Student: The target is an IstB-like ATP-binding domain-containing protein from Micromonospora, possibly just one domain of it: MDIRNNDLGDLAREVMARHGIDPTTVPPRPAFNLADHLTEQAEATLAMLLPPRFRKADADLPQVREWVRRYLANPADCPGLLLLGPVGTGKSHAAFGALRRVVLESARRCRRMTYTVTSHPDFNAAMRPQPDDQHLRALADFQTVDLLVFDDLGAGKSSDWTEDTLYRLIDTRWANQLPTIATTNLDAQTLRDVVDERVVSRLSTSMQIGLKGTDRRRGVDQ
The starting binder is a nanobody: QVQLVESGGGLVQAGGSLRLSCAASGFTFSSNDMHWYRQAPGKEREWVAAILASDGSTHYADSVKGRFTISRDNAKNTVYLQMNSLKPEDTAVYYCNVYFLSSSGTFREYWGQGTQVTVSA

Computed backbone of the complex, before any changes:
Amino acid sequence: MDIRNNDLGDLAREVMARHGIDPTTVPPRPAFNLADHLTEQAEATLAMLLPPRFRKADADLPQVREWVRRYLANPADCPGLLLLGPVGTGKSHAAFGALRRVVLESARRCRRMTYTVTSHPDFNAAMRPQPDDQHLRALADFQTVDLLVFDDLGAGKSSDWTEDTLYRLIDTRWANQLPTIATTNLDAQTLRDVVDERVVSRLSTSMQIGLKGTDRRRGVDQ
Amino acid sequence: QVQLVESGGGLVQAGGSLRLSCAASGFTFSSNDMHWYRQAPGKEREWVAAILASDGSTHYADSVKGRFTISRDNAKNTVYLQMNSLKPEDTAVYYCNVYFLSSSGTFREYWGQGTQVTVSA
Repeated sequence: MDIRNNDLGDLAREVMARHGIDPTTVPPRPAFNLADHLTEQAEATLAMLLPPRFRKADADLPQVREWVRRYLANPADCPGLLLLGPVGTGKSHAAFGALRRVVLESARRCRRMTYTVTSHPDFNAAMRPQPDDQHLRALADFQTVDLLVFDDLGAGKSSDWTEDTLYRLIDTRWANQLPTIATTNLDAQTLRDVVDERVVSRLSTSMQIGLKGTDRRRGVDQ
Repeated sequence: QVQLVESGGGLVQAGGSLRLSCAASGFTFSSNDMHWYRQAPGKEREWVAAILASDGSTHYADSVKGRFTISRDNAKNTVYLQMNSLKPEDTAVYYCNVYFLSSSGTFREYWGQGTQVTVSA
């Protein structure tokens, strides 16, 4: 018996024996470890936010791994991450993989971080004015989380109001040195035509990664 | 709006006791783990204690085990930290903390303003 885990394991075995449970068939309950607790909590919270397809997403690409390393070293000195490429090239896998890797590693280091995911259409829907001002609280949340994933940039319908609201989000995060991970199906020129030029200007300081269709042969998501 | 307000800090001699309170509002208190952290001058913020919503269990950093007790009163939306046998190295600003999924789908961490505890030799 390893002396490091004797006391609680012995108590659990004694309780099970009093209730007719064979303690040799039930492993001892491990002692509480904050890092393990926070990591389990982070796994559960990621599972609530991410679609099941991306539950096991990871930072597979070397450039994404480098971005993750920079973020973990110093978030305030880490650029945003902009993933570009056609539909089906693994942009969302890379974006959610980067988020997942950062959140889980932070938890293993006993650091909690704030984060969320949205898409351009979901952001526009969330920003529609509400009688109880829920949209203002949502905007403040998007503006202040440590890490935001903004999927499918350039999708959805625009108005002057939605463009101004997106600019306020991106500019506030940029000014406060809060990295944003963004994905887009659009090339850079088309993005400039569809999204406010001020937003594109702020995102231009990101680490930019172009993804191609041939990367699908790496066996992701099967 | 989420608020966490600590109180009960002060100056105490070594060996003494203090009871900290954190009044919480703006979220479903009984459904969320509550934590205490502390930060001494020039040091990183460190975890002190947790009380878990799932089973009511309490957990402590090694440096405070046996001396500190975390508890909660769900009717009053308040978490407590009873601090006994205080030592000068317990001198810090003490913060309560919660982390949960907000109604906007954002995982948020909230901190109180902190309450100063000073333990004189």
How does it sit, numbering each chain sequentially rather than by an antibody scheme?

Tutor: Every structure and binding effect here is computed, not measured. The binder's CDR3 loop makes most of the contacts. Its F107 pairs backbones with target Y115, its S102, S104 and R108 converge on target D141, and its E109 forms a salt bridge with target R112. Elsewhere, binder D33, W47, L52 and H59 cover a patch formed by target F32, L34 and H37.

Student: In the first step, is binding lower or higher after L52->V + L101->V?

Tutor: Much lower, by prediction, so the starting design remains the current lead. Binder L52 in CDR2 rests against target H37, while L101 in CDR3 grazes target M48. With the valines, no reliable binding arrangement emerges. Valine is shorter and may fall short of those surfaces, but the two substitutions cannot be judged separately.

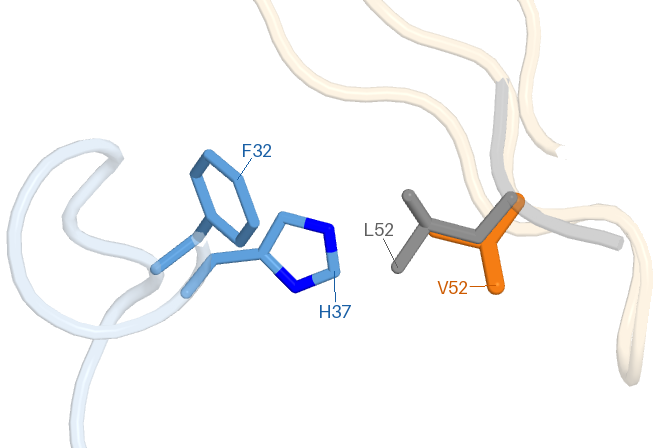
L52->V is overlaid on the earlier pose near target F32 and H37, with the old side chain gray, the new one orange and target residues blue. Here and below, any dashes link polar atoms that lie close in one sampled model; the text goes by what most predictions agree on, which may be fewer bonds.

Student: Does H35->Y + R108->Y + E109->R improve recognition of the target?

Tutor: No, predicted recognition worsens greatly, and the variant cannot be placed with confidence. In the current lead, binder H35 in CDR1 and E109 both touch target R112, while binder R108 pairs with target D141 and hydrogen-bonds to T144. The substitutions remove the binder's half of both salt bridges, and arginine at 109 probably repels its former partner.

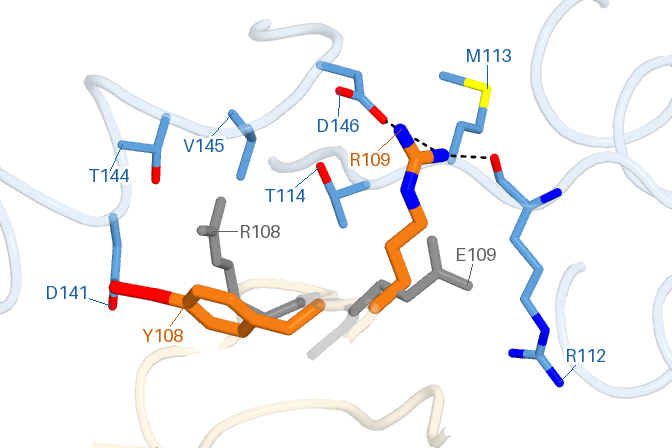
R108->Y + E109->R is shown with target R112, D141 and T144.

Student: Is H35->F + L52->D + G105->A affinity-enhancing, affinity-reducing or affinity-neutral?

Tutor: Strongly affinity-reducing in the prediction, with no dependable pose. Phenylalanine removes histidine's polar nitrogens beside target R112, and aspartate puts a charge where leucine lies against target H37. Binder G105 in CDR3 hydrogen-bonds through its backbone to target T116, which may depend on glycine's flexibility. Any of these could be responsible.

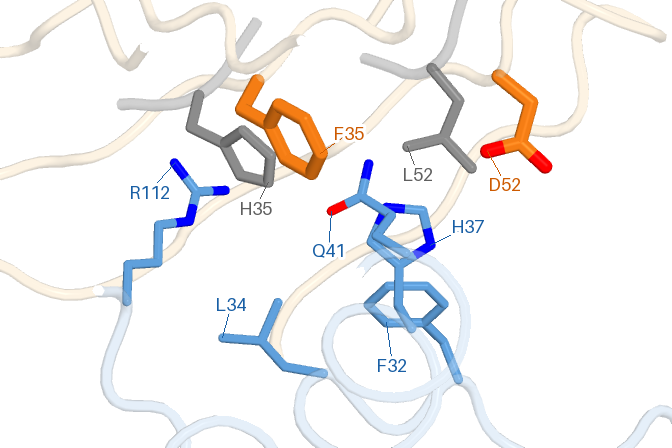
H35->F + L52->D is shown with target F32, H37 and R112.

Student: Where does G105->P + R108->A belong: stronger binder, weaker binder or no change?

Tutor: A far weaker predicted binder, whose position on the target is unresolved. Proline has no backbone NH and restricts the loop where glycine bonds to target T116. Alanine cannot replace the arginine's links to target D141 and T144, so both substitutions are plausible causes.

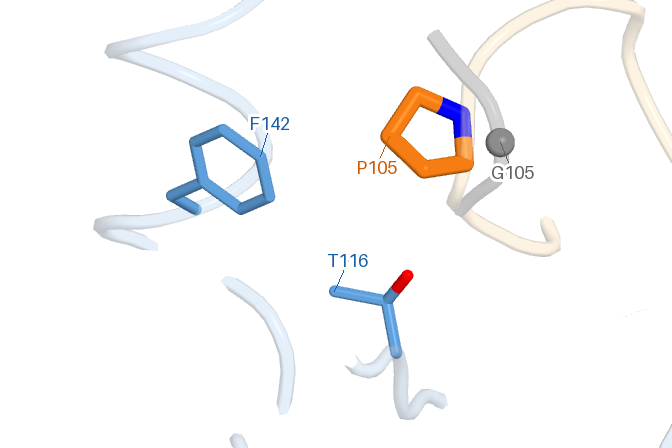
G105->P is shown with target T116 and F142.

Student: Is binding lower or higher after L52->N + S102->K + T106->P?

Tutor: Modelled binding is much lower, and the new contacts are too uncertain to read. Asparagine replaces the nonpolar side chain against target H37. Lysine's charge might suit target D141, but it may be too long to stand in for serine's hydrogen bond. Proline could distort CDR3 where binder T106 nestles among target T116, D141 and V145.

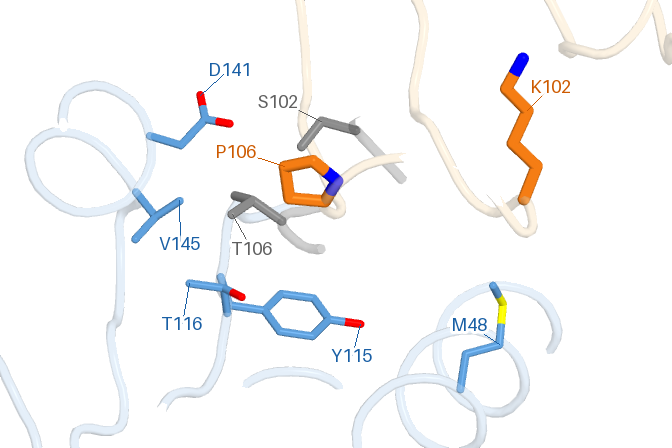
T106->P + S102->K is overlaid on the earlier pose near target T116, D141 and V145.

Student: Does L52->R + R108->D give better recognition?

Tutor: No, computed recognition falls sharply, with no convincing complex. Aspartate at binder 108 would face the negative target D141, probably turning attraction into repulsion. Arginine at 52 also brings a long, charged side chain to leucine's spot against target H37.

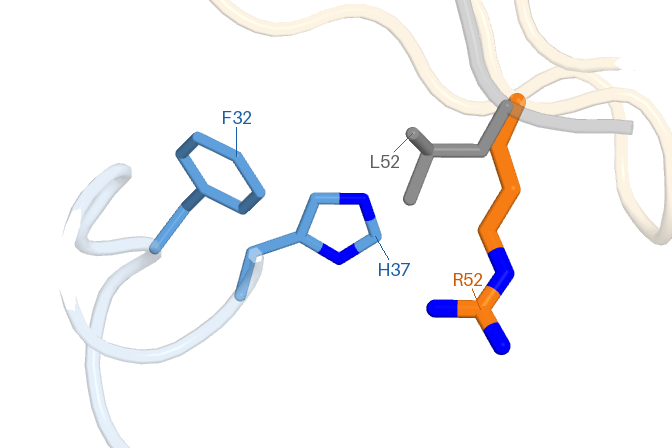
L52->R is overlaid on the earlier pose near target F32 and H37.

Student: How would you categorise the affinity effect of Y99->R + L101->I + F107->M?

Tutor: Strongly affinity-enhancing, as predicted, and this becomes the current lead. All three lie in CDR3. Where leucine only brushes target M48, I101 settles against both T45 and M48. M107 keeps phenylalanine's packing with target T45 and Y115 and the backbone pairing, though it loses L49. R99 retains tyrosine's hydrogen bond to the target M113 backbone but gives up packing against R112. That target arginine gains contact with binder W111 and loses its bond to binder N97.

Branched isoleucine and flexible methionine may fit this largely nonpolar helix face better, but no single substitution can take the credit.

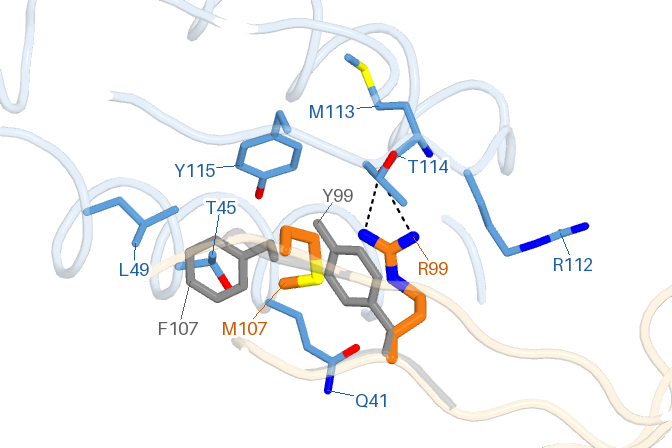
F107->M + Y99->R is shown with target T45, L49, R112, M113 and Y115.

Student: Does S102->T + E109->D make a stronger binder, a weaker one or no change?

Tutor: A stronger one, by prediction, and both substitutions join the current lead. Binder T102 keeps the hydrogen bond to target D141, and D109 keeps the packing and salt bridge with target R112. That arginine regains its bond to binder N97, loses binder W111 and now lies near the positive binder R99. A shorter acid and a branched threonine may hold the same interactions with less flexibility, though the contacts do not clearly explain the gain.

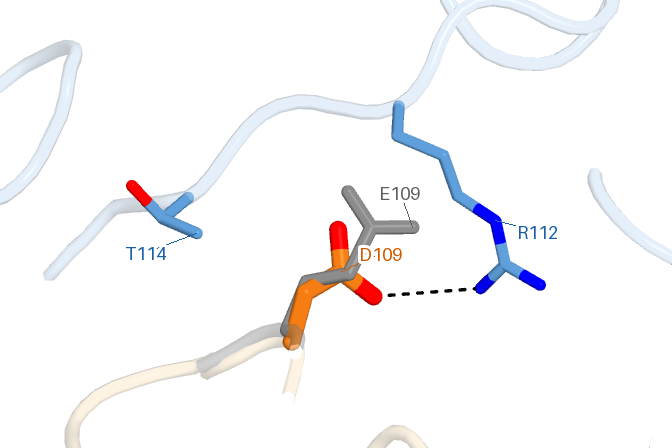
E109->D is shown with target R112 and T114.

Student: Is binding lower or higher after N32->Y + S103->P + R108->W?

Tutor: It is expected to be far lower, and no trustworthy pose appears. Neither binder N32 in CDR1 nor S103 in CDR3 touches the target consistently, though replacing them could reshape their loops. The clearest chemical loss is at 108, since tryptophan cannot form a salt bridge with target D141.

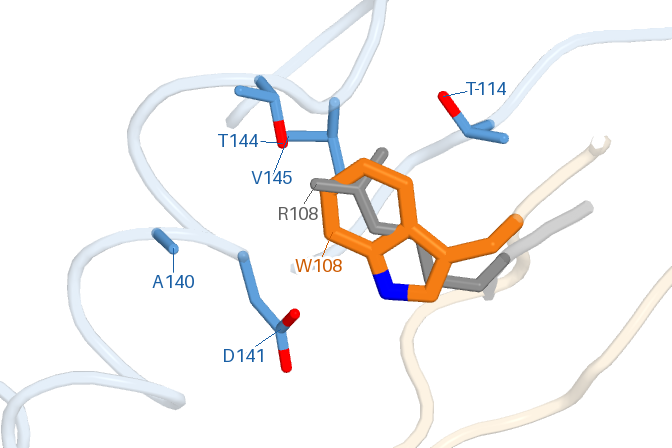
R108->W is shown with target T114, D141, T144 and V145.

Student: Does A53->Y + S104->R + R108->I improve recognition?

Tutor: No, modelled recognition is much worse, leaving the binder's placement uncertain. Binder A53 in CDR2 has no regular target contact, but the small S104 fits against target A138 and hydrogen-bonds to D141. Arginine may crowd that spot, and it does not rescue a design in which isoleucine removes the charge at 108.

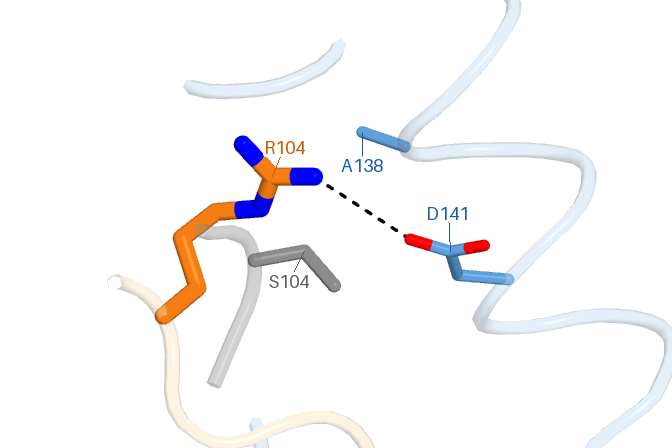
S104->R is shown with target A138 and D141.

Student: Which affinity category fits S103->P + R108->W?

Tutor: Strongly affinity-reducing in the prediction, although here the new contacts can be read. Binder P103 skims target Q134, and W108 lies against target T114, T144 and V145 without arginine's salt bridge or hydrogen bond. Binder T106 gains contact with target V145, while binder D33 loses its bond to target H37. The added packing apparently cannot repay the lost polar interactions, though proline may contribute too. This pair is damaging even without N32->Y.

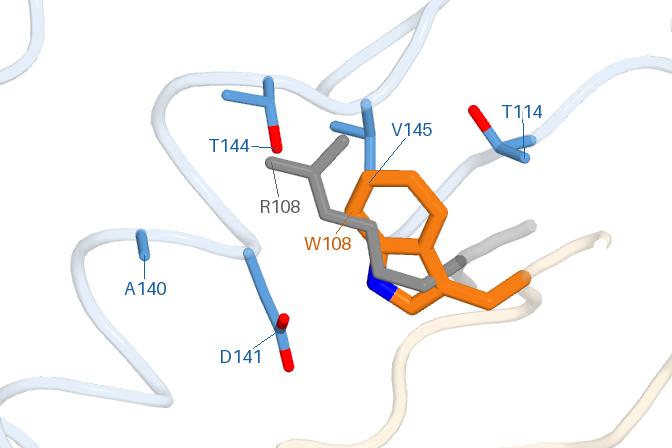
R108->W is shown among target T114, A140, D141, T144 and V145.

Student: Which bin takes N32->Y + T58->A: stronger, weaker or unchanged?

Tutor: Much weaker, as computed. Neither position, in CDR1 and CDR2 respectively, holds a lasting target contact before or after. Elsewhere, binder D33 loses target Q41, L52 loses target H37 and T102 loses target D141. Binder H35 gains contacts with target R112, and binder E44 forms a salt bridge with target R111. This suggests an indirect shift in seating, whose cause the contacts do not reveal.

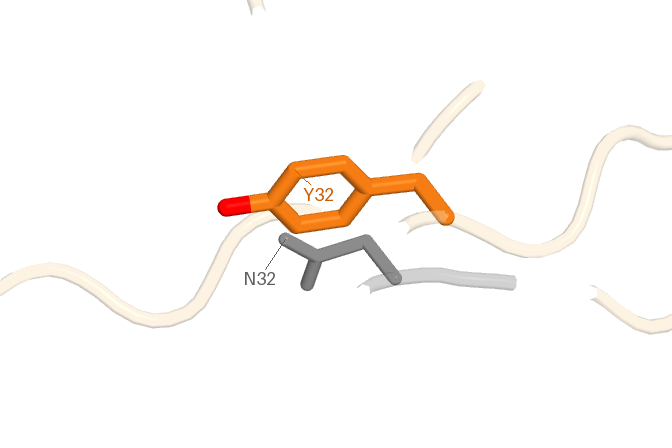
N32->Y is shown with no target residue close enough to draw.

Student: Is binding lower or higher after N32->Y + S54->K?

Tutor: Predicted binding is much lower, without a settled pose. Like N32, binder S54 in CDR2 has no stable target contact, so direct contacts offer no explanation. Every variant carrying N32->Y fares badly, hinting that the bulky ring disturbs CDR1, but it never appears alone.

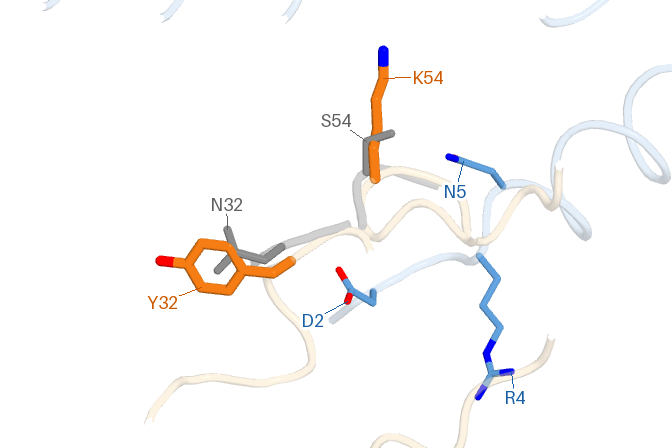
S54->K + N32->Y is shown with target D2, R4 and N5.

Student: Does D33->T + D55->E confer better recognition?

Tutor: No, predicted recognition drops steeply, and the complex is poorly defined. In the current lead, binder D33 in CDR1 hydrogen-bonds to target H37 and Q41, while D55 in CDR2 has no consistent partner. Threonine's single hydroxyl probably cannot replace that carboxylate, although an effect from position 55 remains possible.

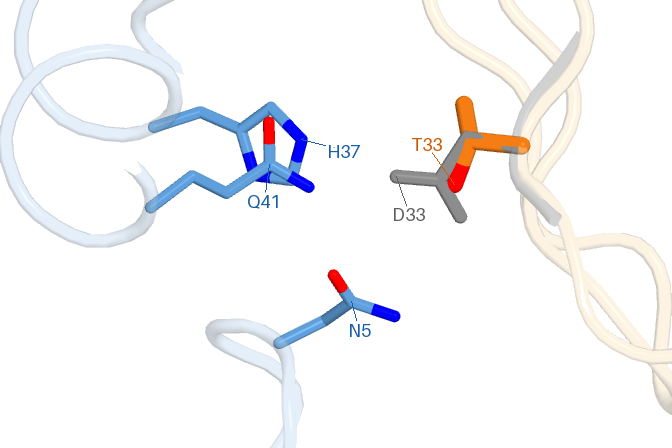
D33->T is overlaid on the earlier pose near target N5, H37 and Q41.

Student: Which design comes out best overall?

Tutor: The one carrying Y99->R + L101->I + S102->T + F107->M + E109->D. It is predicted to bind far better than the start, with moderate confidence in its interface. Its sequence is: QVQLVESGGGLVQAGGSLRLSCAASGFTFSSNDMHWYRQAPGKEREWVAAILASDGSTHYADSVKGRFTISRDNAKNTVYLQMNSLKPEDTAVYYCNVRFITSSGTMRDYWGQGTQVTVSA

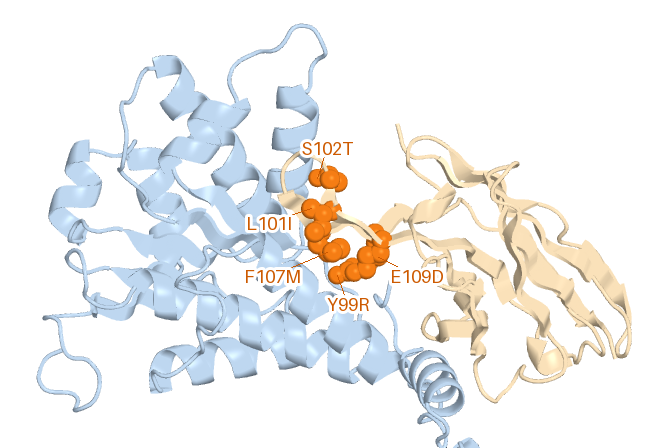
The whole final complex is shown with the target pale blue, the binder pale orange and side chains that differ from the start as orange spheres.

Student: What does this target want from a binder?

Tutor: The predictions favor a CDR3 with nonpolar I101 and M107 against the target helix bearing T45, M48 and L49, and a backbone paired with target Y115. Target D141 suits small hydroxyl side chains at binder 102 and 104, plus arginine at 108. Target R112 suits an acid at binder 109, supported by hydrogen bonds from binder Y37 and N97, while binder R99 bonds to the neighbouring target backbone. Binder D33 holds target H37 and Q41, and binder W47, L52 and H59 supply the packing beside it.

The predictions disfavor replacing binder R108, D33 or L52, reversing the charge at 109, adding bulk at 32, 104 or 105, and putting proline at 103, 105 or 106. These are inferences from grouped substitutions, but the favored designs consistently adjust side-chain shape while keeping both salt bridges and the backbone pairing.